A tyrosine on a β-strand lies between two helical patches at this site on an archaeal nucleoside 2-deoxyribosyltransferase. The binder is a 122-residue nanobody, numbered sequentially along its chain rather than by an antibody scheme. All structures and effects described here are computed predictions, with no experiment behind them.

Target sequence: MKKVFIGQAVTGQDIESLKKEMERVYSALSQAGYKPYSTLEEEGRNKFQKAGDWIRHAFETIDKHDIFLAIVRTEHRSEGMLMEIGYVLSKKKKLVLAINKNVKNSYLADVADEVIEWETLDELESKLEKLKI

Starting nanobody: QVQLQESGGGSVQAGGSLTLSCAASGYTNGIVSMGWFRQAPGKENEGVAAIFFVLGITTYADSVKGRFTISRDNAKDTVYLRMNSLKPEDTAIYYCASEVWDEEEKDFKDYWGQGTQVTVSS

The predicted pose of the binder on its target:
């Protein structure tokens, strides 16, 4: 079973809304035969005092996954997610980009191995259920 | 090291209910998720339900959605699978499983229970 690390902007997000979205994303990936993961799922994730320590830990866990799935919802550029994508590219790990159709002026699609465009969560869920990589 | 202990299996007629439990013990601080897999005779191992510990996200196989509910007792590192409206095709050995991040080894480890039999008769 291939393991998928999910990267996304988290800072400033409403946690209840994020949980509901992630439930649907996790279910879709699980249905497609993948094992989903995010650093948000680690017990003790707030044990790191500095954001830099957290990103280095994320690199360690990314190393243990087959696929990095970047979910991009808005024009906002998360520093953490961009560093994770850079790490993924440098390690030649598979990069799947699930980018909202309303996001403009992004070169992330040019560096991804697969691009999923979506507008609604229903559309994203449907496409992830059919993901084959 | 994590040890998983299942309980609650048994026999029941179609339409009945059972609740499985799985207690985790040992070095449980790194638990990412716990869940249930099942294996029917002559079938491959199938994921049934999982719960992720930090966000509380739950996932279910399509075949059990609406009938089974996974939940967690946060105080005891115990996970429950409440199985309602049981069908003969739910007959299997049910295994508790856990994914754990091992900080010392910088790797994920999978742990499994011994399995508990669930039999659903017509």
């Amino acid at each position: 079973m291939k393991k998928v690390f999910i990267g996304q902007a988290v800072t400033g997000q409403d946690i209840e809304s994020l949980k509901k979205e992630m439930e649907r994303v996790y279910s879709a990936l699980s249905q497609a035969g993948y094992k989903p993961y995010s650093t948000l799922e680690e017990e003790g994730r707030n044990k790191f005092q500095k954001a830099g320590d957290w990103i280095r830990h994320a690199f360690e866990t990314i190393d243990k996954h087959d696929i990095f799935l970047a979910i991009v919802r808005t024009e906002h550029r998360s520093e953490g997610m961009l560093m994770e994508i850079g790490y993924v590219l440098s390690k030649k790990k598979k990069l799947v980009l699930a980018i909202n159709k309303n996001v403009k002026n992004s070169y992330l699609a040019d560096v991804a191995d697969e691009v999923i465009e979506w507008e609604t969560l229903d559309e994203l869920e449907s496409k992830l259920e059919k993901l084959k990589i | 090291q994590v040890q998983l202990q299942e309980s609650g299996g048994g026999s029941v007629q179609a339409g009945g209910s059972l609740t499985l439990s799985c207690a985790a013990s040992g070095y449980t601080n790194g638990i990412v998720s716990m869940g249930w897999f099942r294996q029917a005779p002559g079938k491959e191992n199938e994921g049934v339900a999982a719960i992720f510990f930090v966000l509380g996200i739950t996932t279910y196989a399509d075949s059990v959605k609406g009938r089974f509910t996974i939940s967690r007792d946060n105080a005891k590192d115990t996970v429950y699978l409440r199985m309602n409206s049981l069908k003969p095709e739910d007959t299997a050995i049910y295994y508790c499983a856990s994914e754990v991040w091992d900080e010392e080894e910088k790797d994920f480890k999978d742990y499994w229970g011994q399995g508990t039999q669930v039999t659903v008769s017509s």

At the start, that tyrosine, target Y37, meets residues from CDR1 and CDR3. CDR2 covers the target patch around Y26, L40 and E41, while CDR3 reaches the helix carrying E60, T61 and K64 and forms salt bridges with target K3 and K35. Each variant is made from the reference, the best design so far, and compared with it.

F108P changes a CDR3 phenylalanine that nestles among target Y37, T61, K64 and H65. The mutation is predicted to impair binding severely. The nanobody can no longer be placed on the target with confidence, so there are no new contacts to interpret. Loss of the aromatic ring, proline's restriction of the loop backbone, or both could be responsible.

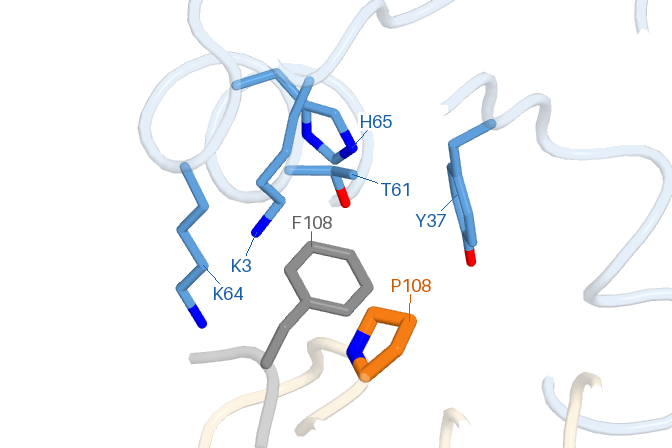
F108P beside target K3, Y37, T61, K64 and H65, with the old side chain gray, the new one orange and target residues blue. Dashes in these pictures mark polar contacts in a single prediction; a bond that most other predictions lack is treated as absent in the text.

L55I alters a CDR2 leucine lying against target L40 and E41. Predicted binding improves, and this variant becomes the reference. Isoleucine keeps those partners and adds target Y26. Nearby, binder V54 reaches target G44, binder I57 reaches target K19, and binder T58 gains a backbone hydrogen bond to target E23, although some contacts elsewhere lapse. Moving the side chain's branch closer to the backbone probably helps the whole loop settle against the helices.

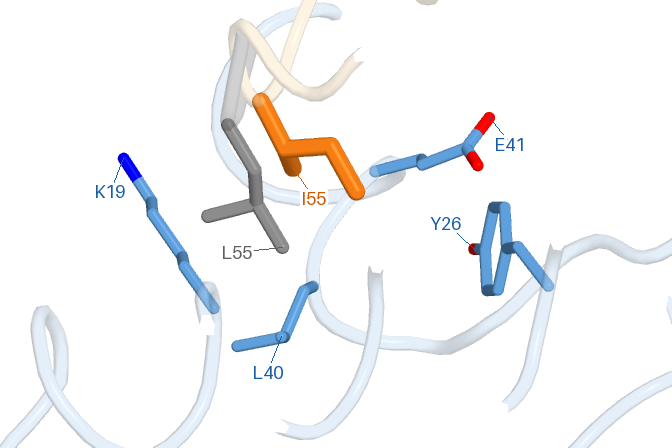
L55I with target K19, Y26, L40 and E41.

T58L replaces the CDR2 threonine that now makes the backbone hydrogen bond to target E23. This is predicted to impair binding. Leucine only grazes target E23 and S27, and the hydrogen bond is gone. A nonpolar side chain seems to offer little beside this glutamate.

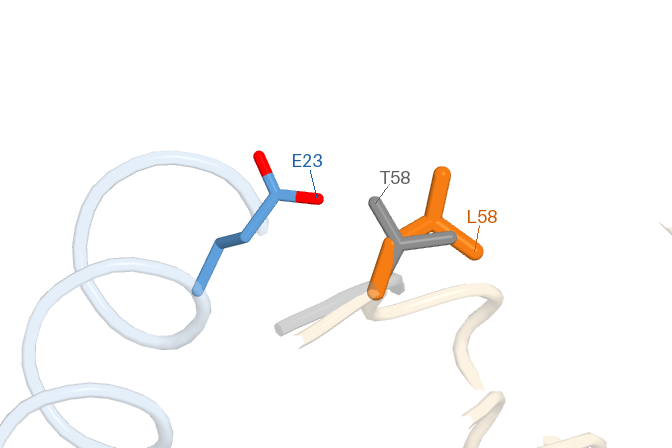
T58L next to target E23.

T59Y puts a large ring in place of the neighboring threonine, which rests on target Y26 and S27. Modelled binding is impaired. The tyrosine touches target S27 and S30 but leaves Y26, and binder I57 and T58 lose their links to target K19 and E23, respectively. The extra bulk may nudge CDR2 out of position, at a cost that new CDR3 contacts do not repay.

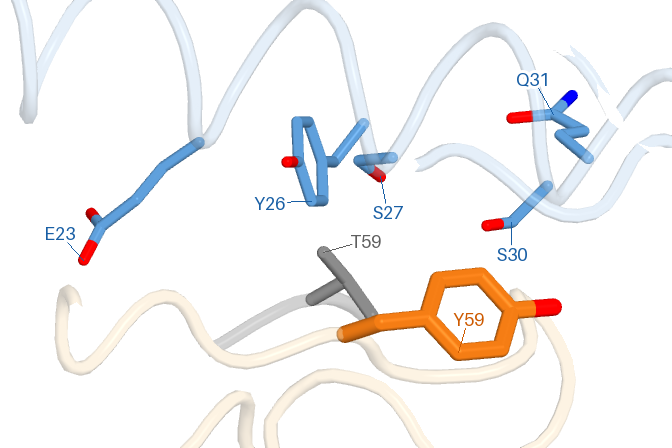
T59Y among target E23, Y26, S27, S30 and Q31.

K106R exchanges a CDR3 lysine that, in the reference, only brushes target K64. The exchange is predicted to improve binding and is carried forward, making L55I/K106R the reference. Arginine lies against target E60, forms a salt bridge with it, and makes a backbone hydrogen bond to target K64. Either the charge pairing or a better seated backbone could account for the gain.

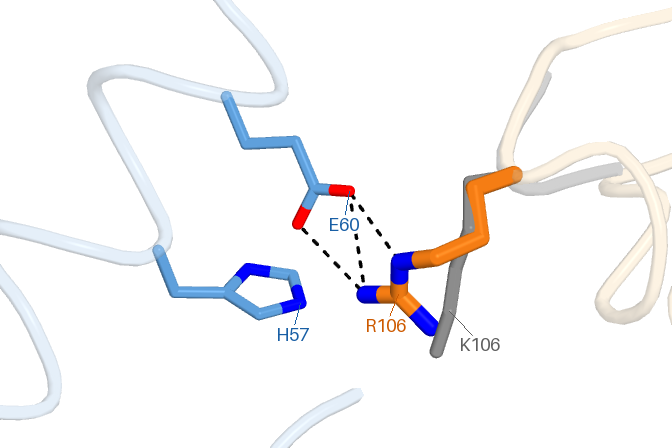
K106R with target H57 and E60.

R106N swaps that arginine, with its links to target E60 and K64, for a shorter, neutral amide. Predicted binding is essentially unchanged, and the reference keeps arginine. Asparagine retains the backbone hydrogen bond to target K64 but gives up E60, which suggests that the salt bridge is dispensable.

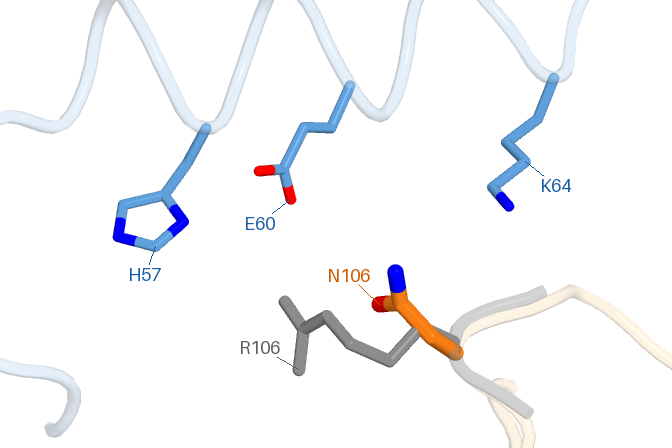
R106N near target H57, E60 and K64.

F52I removes a CDR2 ring that contacts target Y26 and P36. A large impairment of binding is predicted. Isoleucine still touches target Y26 but trades P36 for E41. Binder V32 also shifts from target Y37 to E41, while binder I55 loses its own contact with that glutamate. The phenylalanine may act as a broad spacer that keeps CDR1 and CDR2 aligned with their partners.

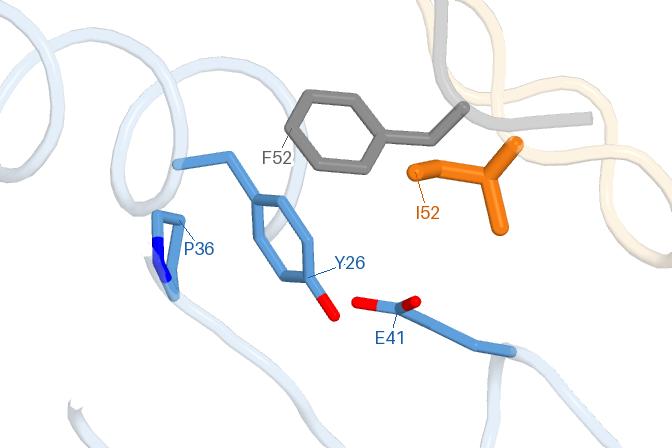
F52I with target Y26, P36 and E41.

T58V replaces the threonine hydroxyl with a methyl group, at a point where the reference hydrogen bonds to target E23 through both backbone and side chain. The variant is predicted to impair binding. Valine makes only marginal contact with the glutamate. Since valine and threonine have nearly the same shape, this result and T58L together point to the hydroxyl as the useful feature.

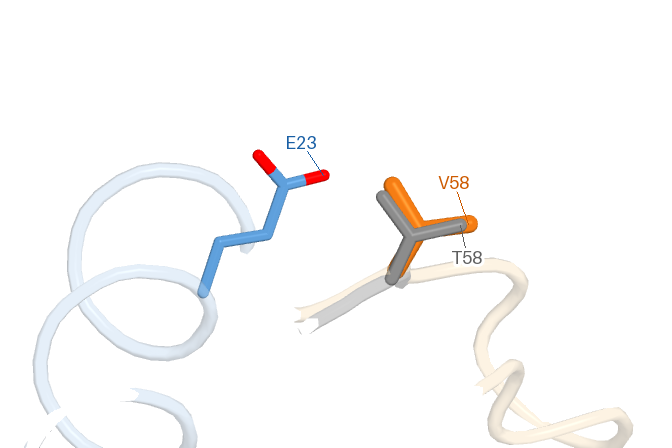
T58V beside target E23.

V32I lengthens the CDR1 valine that leans on target Y37. Binding is predicted to improve, so the reference becomes V32I/L55I/K106R. Isoleucine touches the same tyrosine, and the contacts alone do not explain the gain. The added carbon may simply fill the space beside the ring more completely.

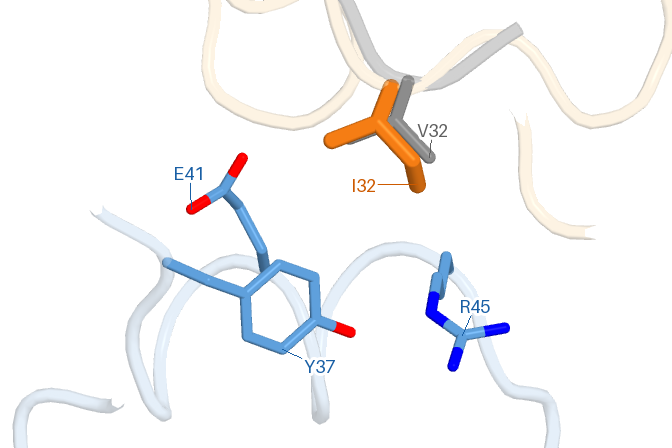
V32I with target Y37, E41 and R45.

I55L restores the original leucine where isoleucine now contacts target Y26, L40 and E41 and makes a backbone hydrogen bond to K19. The reversal impairs predicted binding. Leucine touches target K19 and L40, without Y26, E41 or the hydrogen bond. As the two isomers are similarly hydrophobic, shape is the likely difference, in agreement with L55I.

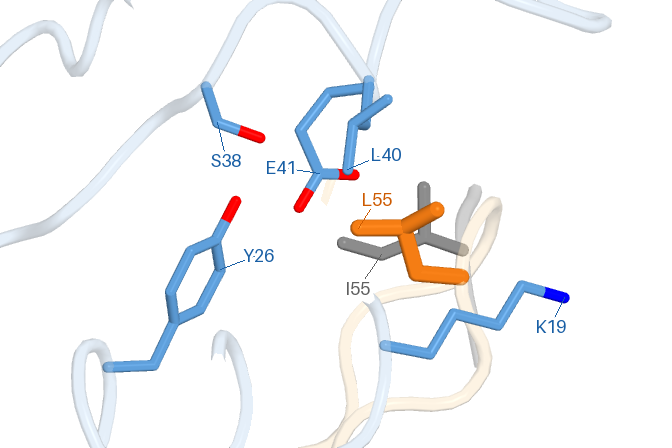
I55L among target K19, Y26, S38, L40 and E41.

E99Y changes a CDR3 glutamate that forms salt bridges with target K3 and K35. In the model, the mutation impairs binding. Tyrosine lies against both lysines but cannot balance their charge, so this part of the target's sheet appears to need an acidic partner more than added contact surface.

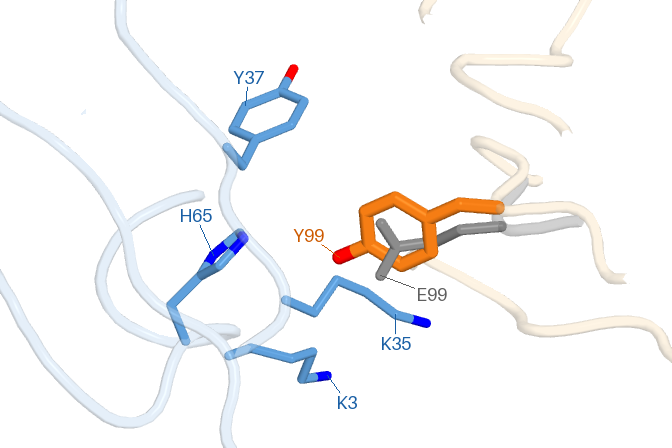
E99Y with target K3, K35, Y37 and H65.

F108A cuts the side chain between target Y37, T61, K64 and H65 back to a methyl group. Predicted binding is heavily impaired. Alanine holds no lasting contact with the target, and binder I32, F52 and V54 lose target Y37, P36 and G44, respectively. Alanine lacks proline's backbone constraint, so the missing ring is the likely common cause, with effects that spread to the other loops.

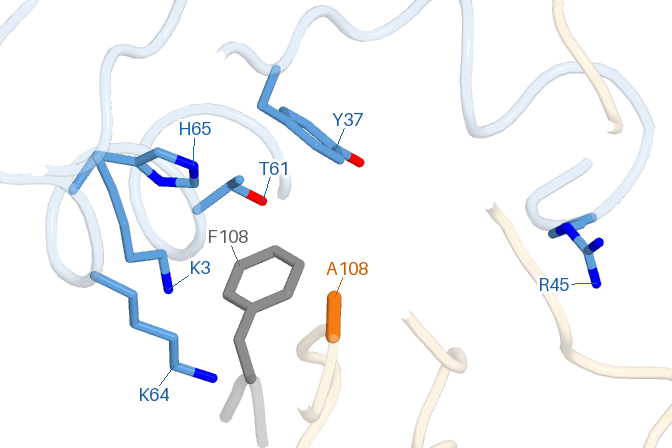
F108A surrounded by target K3, Y37, R45, T61, K64 and H65.

D107G removes the side chain of a CDR3 aspartate that sits against target K64. No appreciable change in binding is predicted, and the aspartate stays. Glycine hardly reaches the lysine, implying that this contact contributes little.

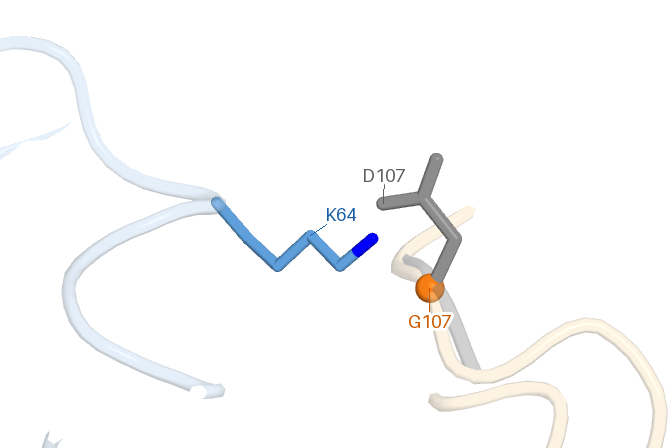
D107G next to target K64.

G56V adds a branched side chain to a CDR2 glycine that only skims target E23. Modelled binding stays about level, so the mutation is not kept. Valine finds no stable partner. Binder Y60 gains a backbone hydrogen bond to target S27 and binder K65 a salt bridge to target E125, while binder I55 loses its bond to target K19. These shifts may roughly cancel.

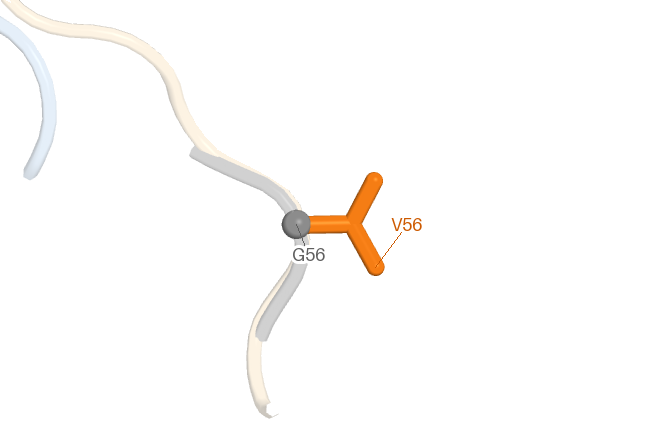
G56V, with no target residue close enough to be drawn.

F108K puts a long, positively charged chain in place of the ring that contacts target Y37, T61, K64 and H65. It is predicted to impair binding greatly. Lysine touches target Y37 and hydrogen bonds to H65, but misses T61 and K64, and CDR2 loses contacts too. Length and a polar bond apparently cannot substitute for a flat, nonpolar ring.

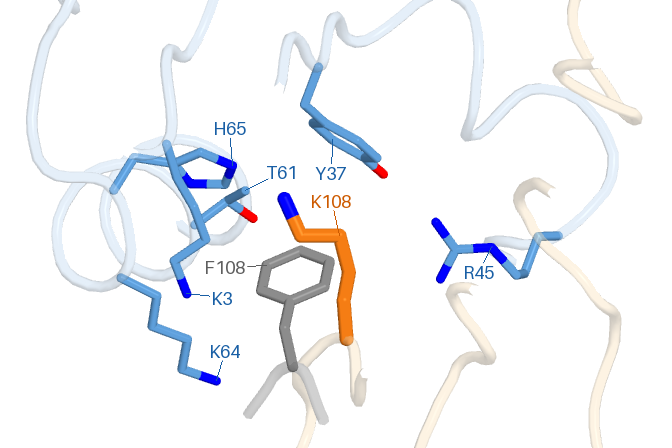
F108K with target K3, Y37, R45, T61, K64 and H65.

I55E introduces a negative charge where isoleucine meets target Y26, L40 and E41 and bonds through the backbone to K19. The prediction is impaired binding. Glutamate makes only glancing contact with target K19 and L40, and binder V54 loses target E41 and R45. A carboxylate is probably ill suited to a largely nonpolar spot bordered by another glutamate.

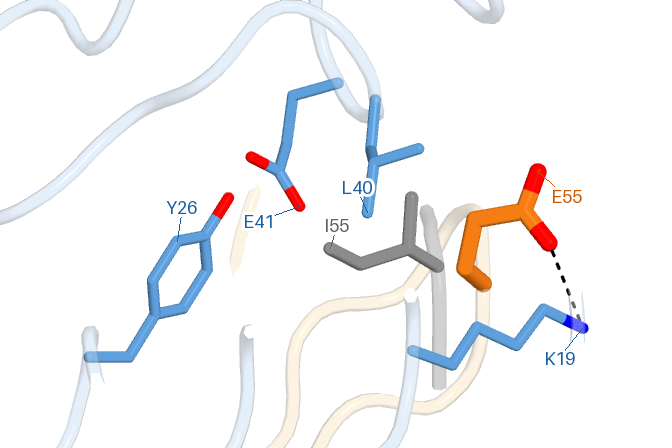
I55E near target K19, Y26, L40 and E41.

R106N is made again, now in the reference containing V32I, where the arginine forms a salt bridge with target E60. Predicted binding is about the same, and arginine is retained. Asparagine makes a backbone hydrogen bond to target K64, and contact with that lysine passes from binder D107 to W101. The salt bridge again looks replaceable, perhaps offset by these and new framework contacts.

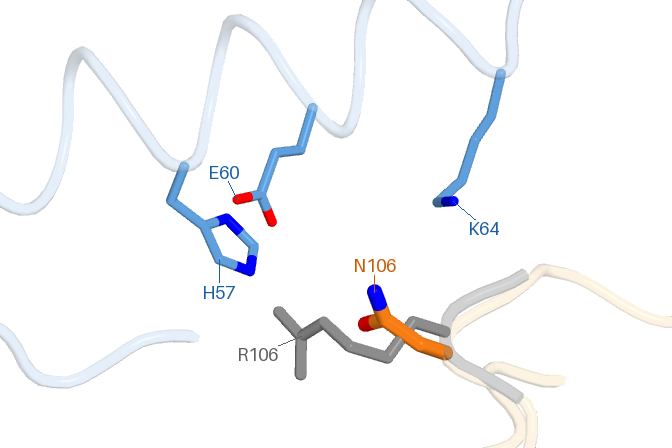
R106N in the V32I background, with target H57, E60 and K64.

The best design overall is V32I/L55I/K106R. It is predicted to bind far better than the starting nanobody, and its interface is modelled with confidence.

Final nanobody: QVQLQESGGGSVQAGGSLTLSCAASGYTNGIISMGWFRQAPGKENEGVAAIFFVIGITTYADSVKGRFTISRDNAKDTVYLRMNSLKPEDTAIYYCASEVWDEEERDFKDYWGQGTQVTVSS

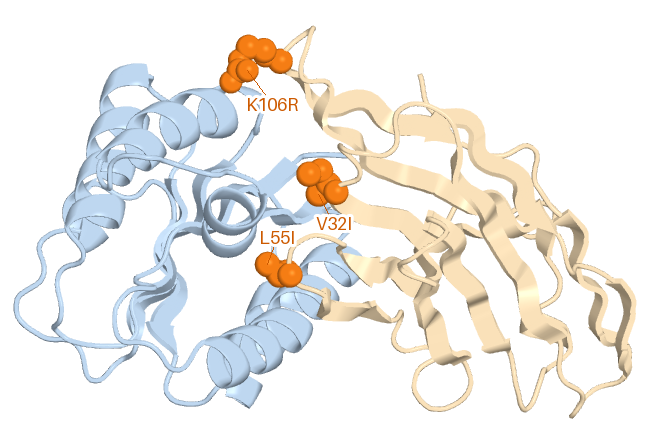
The whole final complex, with the target pale blue, the binder pale orange and the side chains of V32I/L55I/K106R as orange spheres.

The predictions favor a binder with aromatic rings at F108, against target Y37, T61, K64 and H65, and at F52, against target Y26 and P36. They prefer isoleucine at binder position 32, beside target Y37, and at position 55, beside target Y26, L40 and E41. Among polar features, they favor the binder's T58 hydroxyl facing target E23 and its acidic E99 facing target K3 and K35. Arginine is preferred to lysine at binder position 106, though asparagine does about as well, and positions 56 and 107 tolerate the changes tried. The main thing to avoid is losing either phenylalanine ring, followed by leucine or a negative charge at binder position 55, a nonpolar residue at 58, a bulky ring at 59 and loss of the charge at 99.